Mutations in a nanobody directed at a Thermomonas PqqD family protein

The surface covered by the binder, a 118-residue nanobody, had two parts: an exposed strand edge and, beside it, a largely hydrophobic groove lined by helices and rimmed by acidic side chains. The target was a PqqD family protein from Thermomonas sp. All structures and changes in binding described here were computational predictions, not experimental observations.

Target sequence: MEHRRLRRSPDALATQVDGDIMMLVLSTGMYHSLSGVAARIWEVLETPSTLDEISARIAEEYGVSLEQCRMDTQAFLADLSRAGLVDDFA

Starting binder sequence: QVQLVEYGGGSVQAGGYLRLSCVASGSTSPISFMGWYRQAPGKERELVASIRRFDFKYYADSVKGRFTISRDNAKNTVYLQMNSLKPEDTAVYYCAAKLESDESRLYWGQGTQVTVSS

A model of the two together, with the target as the first chain:
């Protein structure tokens, strides 16, 4: 995952509602919602990005240690991948 | 190991609202998942909404736009705000959680009755 460049899945439709991002995965019909840090990570993924790039931006923006941020971000991106919301940028 | 207790169930008329809360205590490991399930008479228990790290949320199609899951980590509490309630939402609502130490096991609360009359 460290060197993989991740992107928003084309299978995911997203729209903003009152500061939250509401999302639908077309192939599964499942609905998801992101807010706070999660929504910010989704915004960063407007541009395909690596774990390290995402983690560095989030750690700086939120004033937290890069090590802890990277661990939490990695777990979160894995959750997004399992939900079909992100995939590899080819 | 974690104990879960639900609050906030009750009876309301269609179009009304309720807020459920689930308090977690005695957790032996960080909680990786908290969710609300419901079971109507004669039906299987279904996942209604869930929340994971970074407040990554899931909603069943039948409740999207009407229900909102949230949590307060300082109180170890998860909430389900239920708006625009319909008779079809009548069920026993259960809080459930998984621990990071063993995500194969789901812990359950006792359940709270929600009844929506027309």
């Amino acid at each position: 995952m460290e060197h993989r460049r991740l992107r928003r899945s084309p299978d995911a439709l997203a729209t903003q509602v009152d500061g939250d991002i509401m999302m639908l995965v077309l192939s599964t019909g499942m609905y998801h919602s992101l807010s706070g840090v999660a929504a910010r990570i989704w915004e960063v993924l407007e541009t395909p990005s690596t774990l390290d790039e995402i983690s560095a931006r989030i750690a700086e923006e939120y004033g937290v240690s890069l090590e802890q941020c990277r661990m939490d971000t990695q777990a979160f991106l894995a959750d997004l991948s399992r939900a079909g919301l992100v995939d590899d940028f080819a | 190991q974690v104990q879960l207790v639900e609050y906030g169930g009750g009876s309301v008329q269609a179009g009304g609202y309720l807020r459920l809360s689930c308090v977690a205590s005695g957790s032996t490991s960080p909680i990786s998942f908290m969710g609300w399930y419901r079971q109507a008479p004669g039906k299987e228990r279904e996942l209604v909404a869930s929340i994971r790290r970074f407040d990554f949320k899931y909603y069943a199609d039948s409740v999207k736009g009407r229900f909102t899951i949230s949590r307060d980590n300082a109180k170890n509490t998860v909430y389900l705000q239920m708006n625009s309630l319909k008779p079809e939402d009548t069920a026993v609502y259960y809080c459930a959680a998984k621990l990071e130490s063993d995500e194969s096991r789901l812990y359950w609360g006792q359940g709270t009755q929600v009844t929506v009359s027309s």

Residues were numbered sequentially along each chain, not by an antibody scheme. The starting binder made contact mainly through CDR2. Its R53, F54 and F56 lay along the groove, while the backbones of K57 and Y59 paired with those of target S33 and Y31. Binder framework residues D61 and K64 also rested against target Y31.

Step 1. F56L replaced a CDR2 phenylalanine that sat among target H32, L34, F76, D79, L80, A83 and L85. In short, predicted binding was far worse than for the starting design. The variant could not be placed reliably on the target and was dropped. Leucine kept the hydrophobic character, but probably lacked the size and flat face needed to fill this pocket.

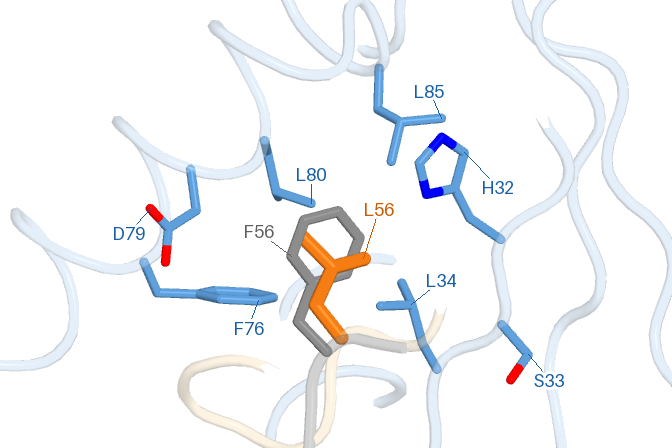
F56L is shown with the old side chain in gray, the new one in orange, and target residues including H32, L34, F76 and L80 in blue. Only one of the repeated predictions is pictured each time, with dashes for its possible hydrogen bonds; the text follows the consensus of the predictions, so the two can differ.

Step 2. R52E and Y58F altered a CDR2 arginine that grazed target D79 and a tyrosine that lay against target M30 and H32. Computed affinity was much lower than for the starting design, and no dependable complex emerged. A glutamate near D79 may have been repelled, although this pair alone could not separate the two effects.

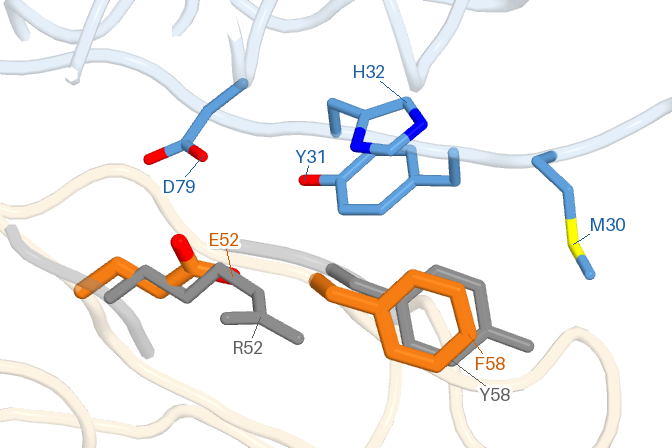
R52E and Y58F are shown with target M30, Y31, H32 and D79.

Step 3. R52K changed the arginine at the fringe of target D79, and F56P replaced the ring in the pocket around target L34, F76 and L80. The prediction amounted to a large setback, with no convincing binding arrangement. Since lysine preserved the charge, proline was the likelier cause, as it removed the aromatic ring and constrained the loop backbone.

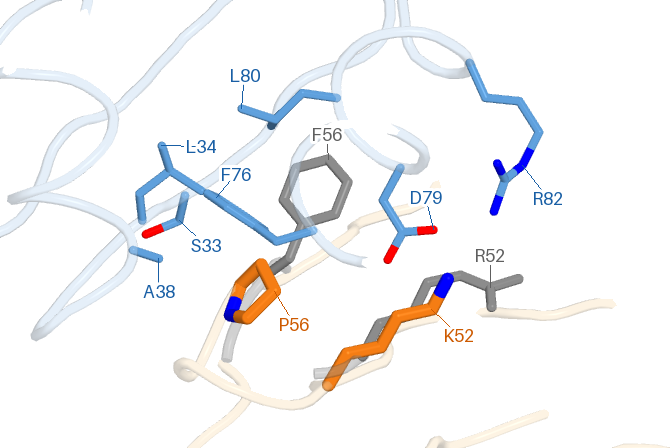
R52K and F56P are shown near target L34, F76, D79, L80 and R82.

Step 4. D55Q, at a CDR2 aspartate in light contact with target S33 and S35, was combined with F56L at the pocket. For predicted binding, the pair was very harmful, and the binder's position was uncertain. F56L had done similar damage alone, so the result showed only that glutamine did not rescue it.

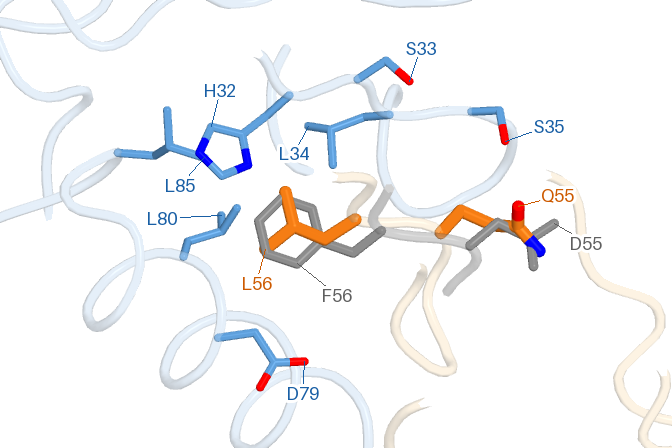
D55Q and F56L are shown near target S33, L34, S35 and L80.

Step 5. R53S shortened a CDR2 side chain that stretched across target A75 and F76. With this mutation, binding was expected to be far poorer, and no well-defined complex was obtained. Serine was probably too short to cover the helix surface that arginine had reached.

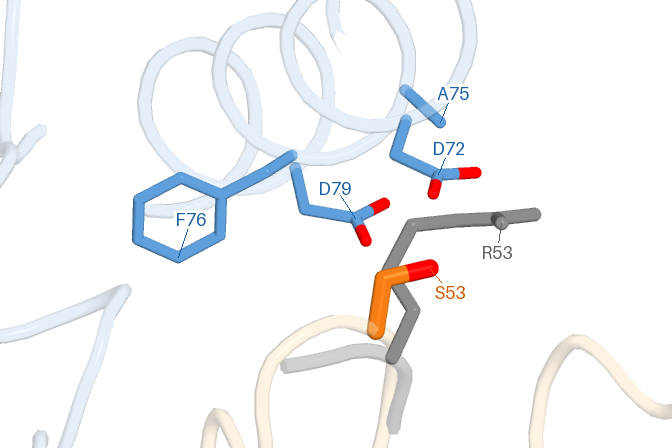
R53S is shown with target D72, A75, F76 and D79.

Step 6. F54L replaced a CDR2 ring that touched target V37, A38, I41, D72 and F76. Modelled binding was about as strong as in the starting design, which was retained. Leucine kept only the contact with F76, while binder R53 gained a salt bridge to target D79. That charge pair may have offset the lost packing, or the packing may have contributed little.

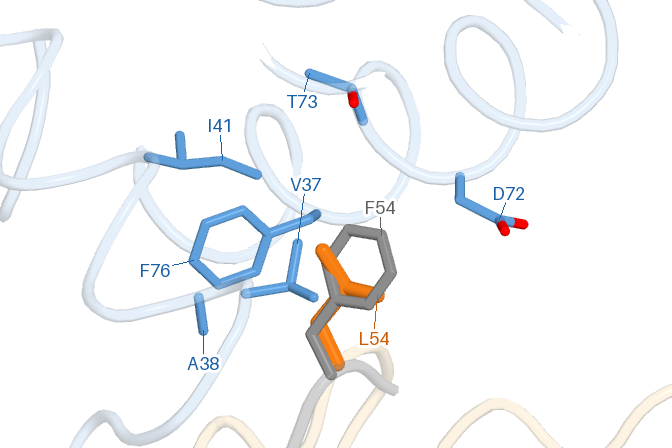
F54L is shown near target V37, A38, I41 and F76.

Step 7. F54H put histidine in place of the same phenylalanine, beside target V37, I41 and F76. Put briefly, the predicted result was far worse, with no credible placement on the target. Because the smaller leucine had been tolerated, polarity in these hydrophobic surroundings seemed a better explanation than lost bulk.

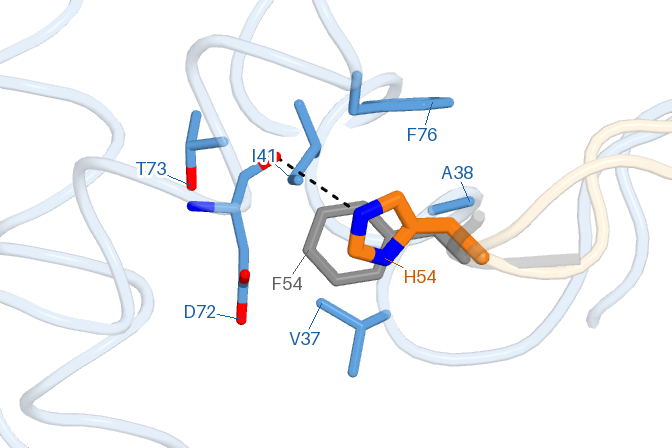
F54H is shown near target V37, I41, D72 and F76.

Step 8. Y58F alone removed the hydroxyl from the ring resting on target M30 and H32. Computed affinity was similar to that of the starting design, and the mutation was not kept. Phenylalanine touched the same residues, suggesting that the hydroxyl was dispensable and that R52E had driven the loss in step 2.

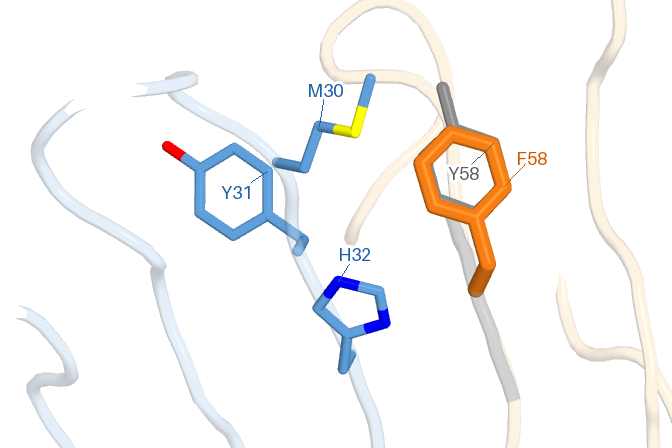
Y58F is shown with target M30, Y31 and H32.

Step 9. R53S and F56N put small polar residues in place of the arginine on target A75 and F76 and the phenylalanine in the adjoining pocket. The computed outcome was a major setback, and the complex could not be modelled with confidence. R53S had already been damaging alone, so any further cost of asparagine could not be judged.

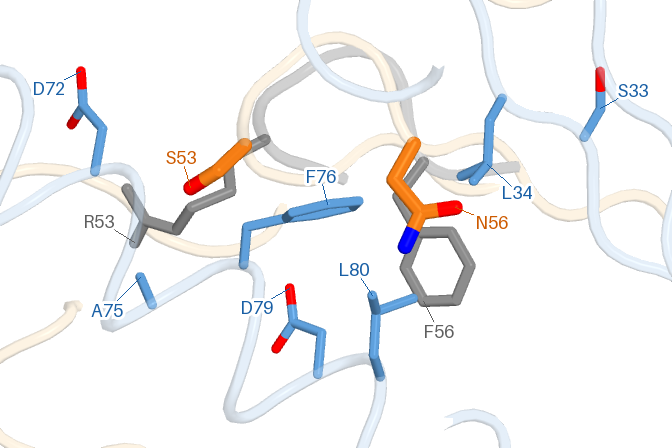
R53S and F56N are shown near target L34, A75, F76 and L80.

Step 10. S29F changed a CDR1 residue with no stable target contact, and K57R changed a lysine that lay against target S33 and made backbone hydrogen bonds with H32 and S33. The pair was beneficial for predicted binding and became the best design so far. R57 stayed paired with S33 and added a hydrogen bond to target S35, while binder D61 gained one to target Y31. Arginine's longer reach offered a plausible explanation, but F29, though still without a stable contact, could not be ruled out.

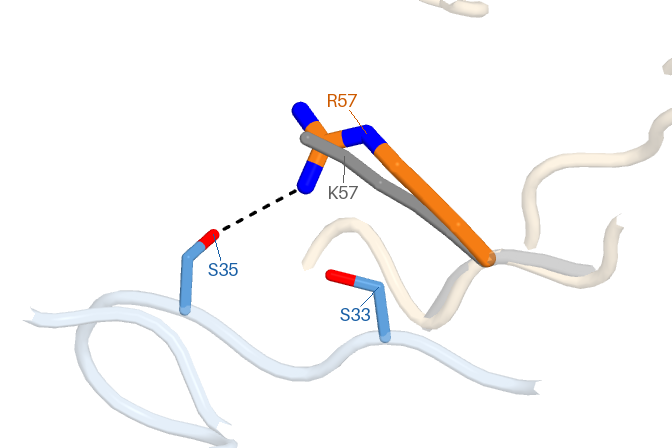
K57R is shown with target S33 and S35.

Step 11. Y58L and Y59R replaced neighbouring CDR2 tyrosines, the first lying on target M30 and H32 and the second paired with the backbone of target Y31. With both made, binding was expected to be poorer than for the step 10 design. L58 touched the same residues and R59 kept the backbone bond, so the contacts did not explain the decline.

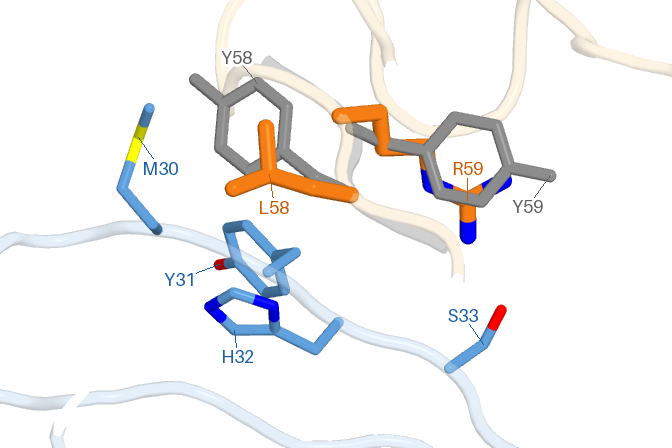
Y58L and Y59R are shown with target M30, Y31, H32 and S33.

Step 12. R53H and F54L were made together. In the best design so far, R53 covered target A75 and F76 and formed a salt bridge with D72, while F54 touched target V37, I41, D72 and F76. Modelled binding was much stronger in the variant, and both mutations were carried forward. H53 gave up the salt bridge but stayed on A75 and F76 and settled against target D79, forming side-chain and backbone hydrogen bonds with it. L54 touched only F76. F54L had been neutral in the starting design, which pointed toward histidine, but leucine may have helped position 53 approach D79, as it appeared to in step 6.

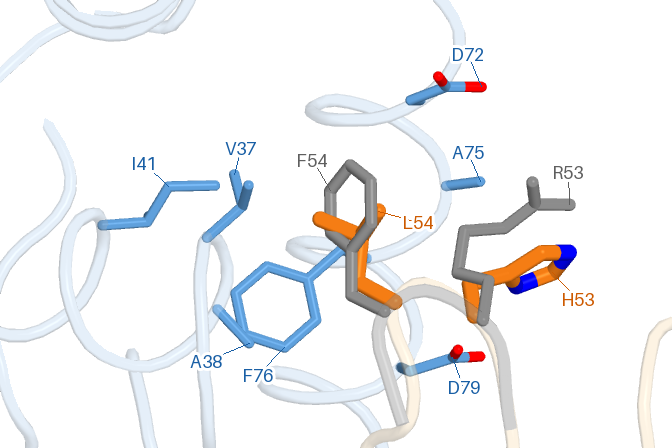
R53H and F54L are shown near target V37, D72, A75, F76 and D79.

Step 13. L54Y enlarged the leucine touching target F76, and Y58R replaced the ring on target M30 and H32. In a word, the prediction was worse than for the step 12 design. Y54 spread over target V37, A38, I41, D72, T73 and F76 and hydrogen-bonded to T73. R58 kept the tyrosine's partners, and binder R52 gained a salt bridge to target D79. However, H53 lost its packing and backbone bond with D79, and R57 lost a backbone bond to target H32. The added contacts may have come at the cost of shifting the loop off more useful ones.

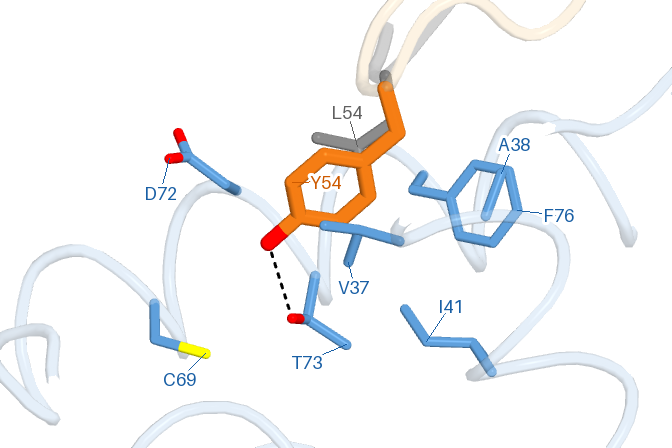
L54Y is shown near target V37, A38, I41, T73 and F76.

Step 14. Y58S exchanged the tyrosine on target M30 and H32 for a small polar residue. The computed outcome was an improvement, and this variant became the best design so far. S58 hydrogen-bonded to H32 in place of the ring's packing, although binder R57 lost its bonds to target H32 and S35, and binder D61 its bond to target Y31. A short side chain with a well-placed hydroxyl apparently suited this strand better than bulk did.

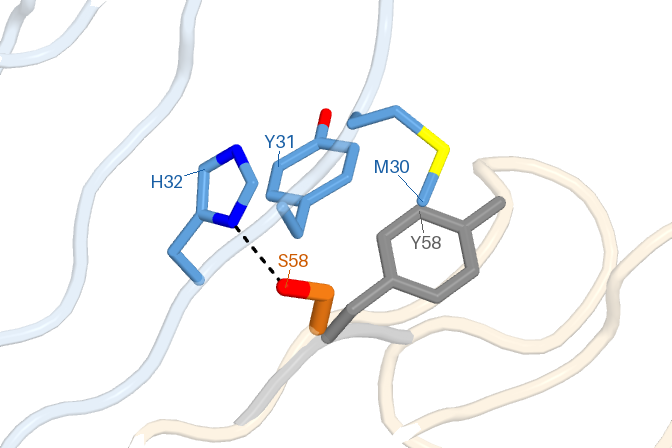
Y58S is shown with target M30, Y31 and H32.

Step 15. R57Y and Y59H changed the residues whose backbones paired with target S33 and Y31. Relative to the step 14 design, the pair was harmful to predicted binding. Both backbone bonds survived, binder framework residue L47 reached target M30, and binder D61 regained its bond to Y31. H53 slipped off target F76, which may have outweighed these gains, but neither mutation could be singled out.

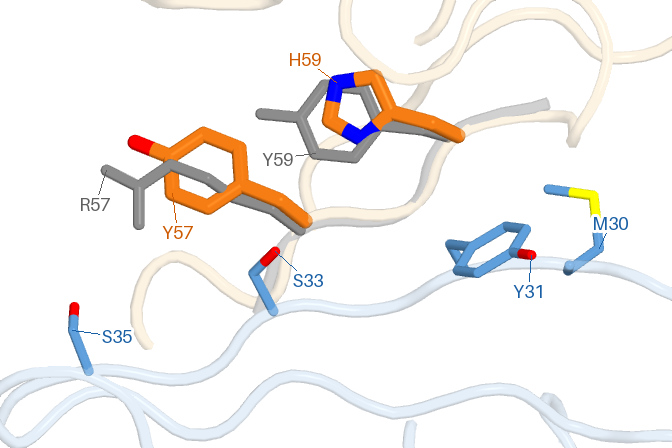
R57Y and Y59H are shown with target M30, Y31, S33 and S35.

Step 16. H53L replaced the histidine that lay on target A75 and F76 and bonded to D79, while L54D replaced a leucine now touching target A38 and F76. With these mutations, binding was expected to be far poorer than for the step 14 design. L53 held no stable contact and D54 only brushed target S35. Binder D55 gained a backbone pairing with S35, and S58 leaned on target H32. This part of the loop seemed to have left the helix, plausibly because leucine's side chain could not bond to D79 and aspartate was ill suited to a hydrophobic site with an acidic rim.

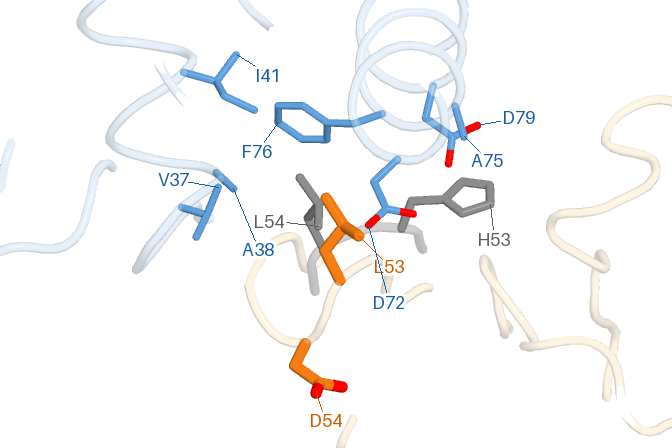
H53L and L54D are shown near target A38, D72, A75, F76 and D79.

Step 17. F33E altered a CDR1 residue with no persistent target contact, and S58M replaced the serine bonded to target H32. Modelled binding was weaker than in the best design so far, and neither mutation was kept. E33 made no stable contact, and M58 lay on target M30 and H32 without the hydrogen bond. Binder R57 recovered contacts with target H32, S33 and S35, but H53 lost target F76. The losses at positions 53 and 58 may have been responsible, though an indirect effect of F33E remained possible.

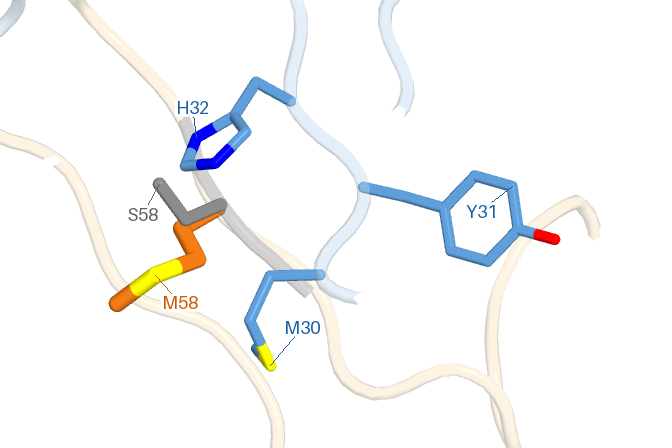
S58M is shown with target M30, Y31 and H32.

The best design overall was that of step 14, carrying S29F, R53H, F54L, K57R and Y58S. It was predicted to bind far better than the starting design, and its interface was modelled with confidence.

Final binder sequence: QVQLVEYGGGSVQAGGYLRLSCVASGSTFPISFMGWYRQAPGKERELVASIRHLDFRSYADSVKGRFTISRDNAKNTVYLQMNSLKPEDTAVYYCAAKLESDESRLYWGQGTQVTVSS

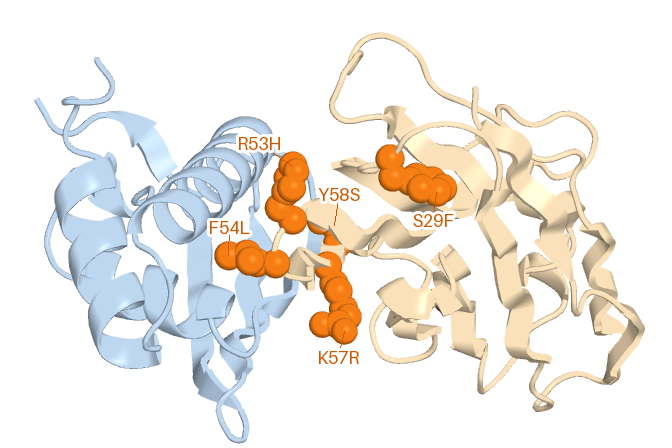
The whole final complex is shown with the target in pale blue, the binder in pale orange, and the side chains that differ from the start as orange spheres.

Taken together, the predictions favored a CDR2 that occupied the target's groove while pairing with its strand edge. At binder position 56 they favored phenylalanine, seated among target L34, F76, L80 and L85; every variant lacking it fared far worse, even with leucine. At 53 they favored a side chain able to cover target A75 and F76 and bond to the acidic rim, best met by histidine alongside L54. Position 54 suited a nonpolar residue against target F76, and a wider spread of contacts there was no guarantee of better predicted binding.

Along the strand, the predictions favored backbone pairing through binder positions 57 and 59, held by arginine and tyrosine in the best design, with serine at 58 bonding to target H32. Binder D61 and K64 completed the interface at target Y31. The clearest things to avoid were loss of the F56 ring, serine at 53 and histidine at 54. Acidic residues at 52 or 54, leucine at 53 and replacement of Y59 were also disfavored, although that evidence came only from paired mutations.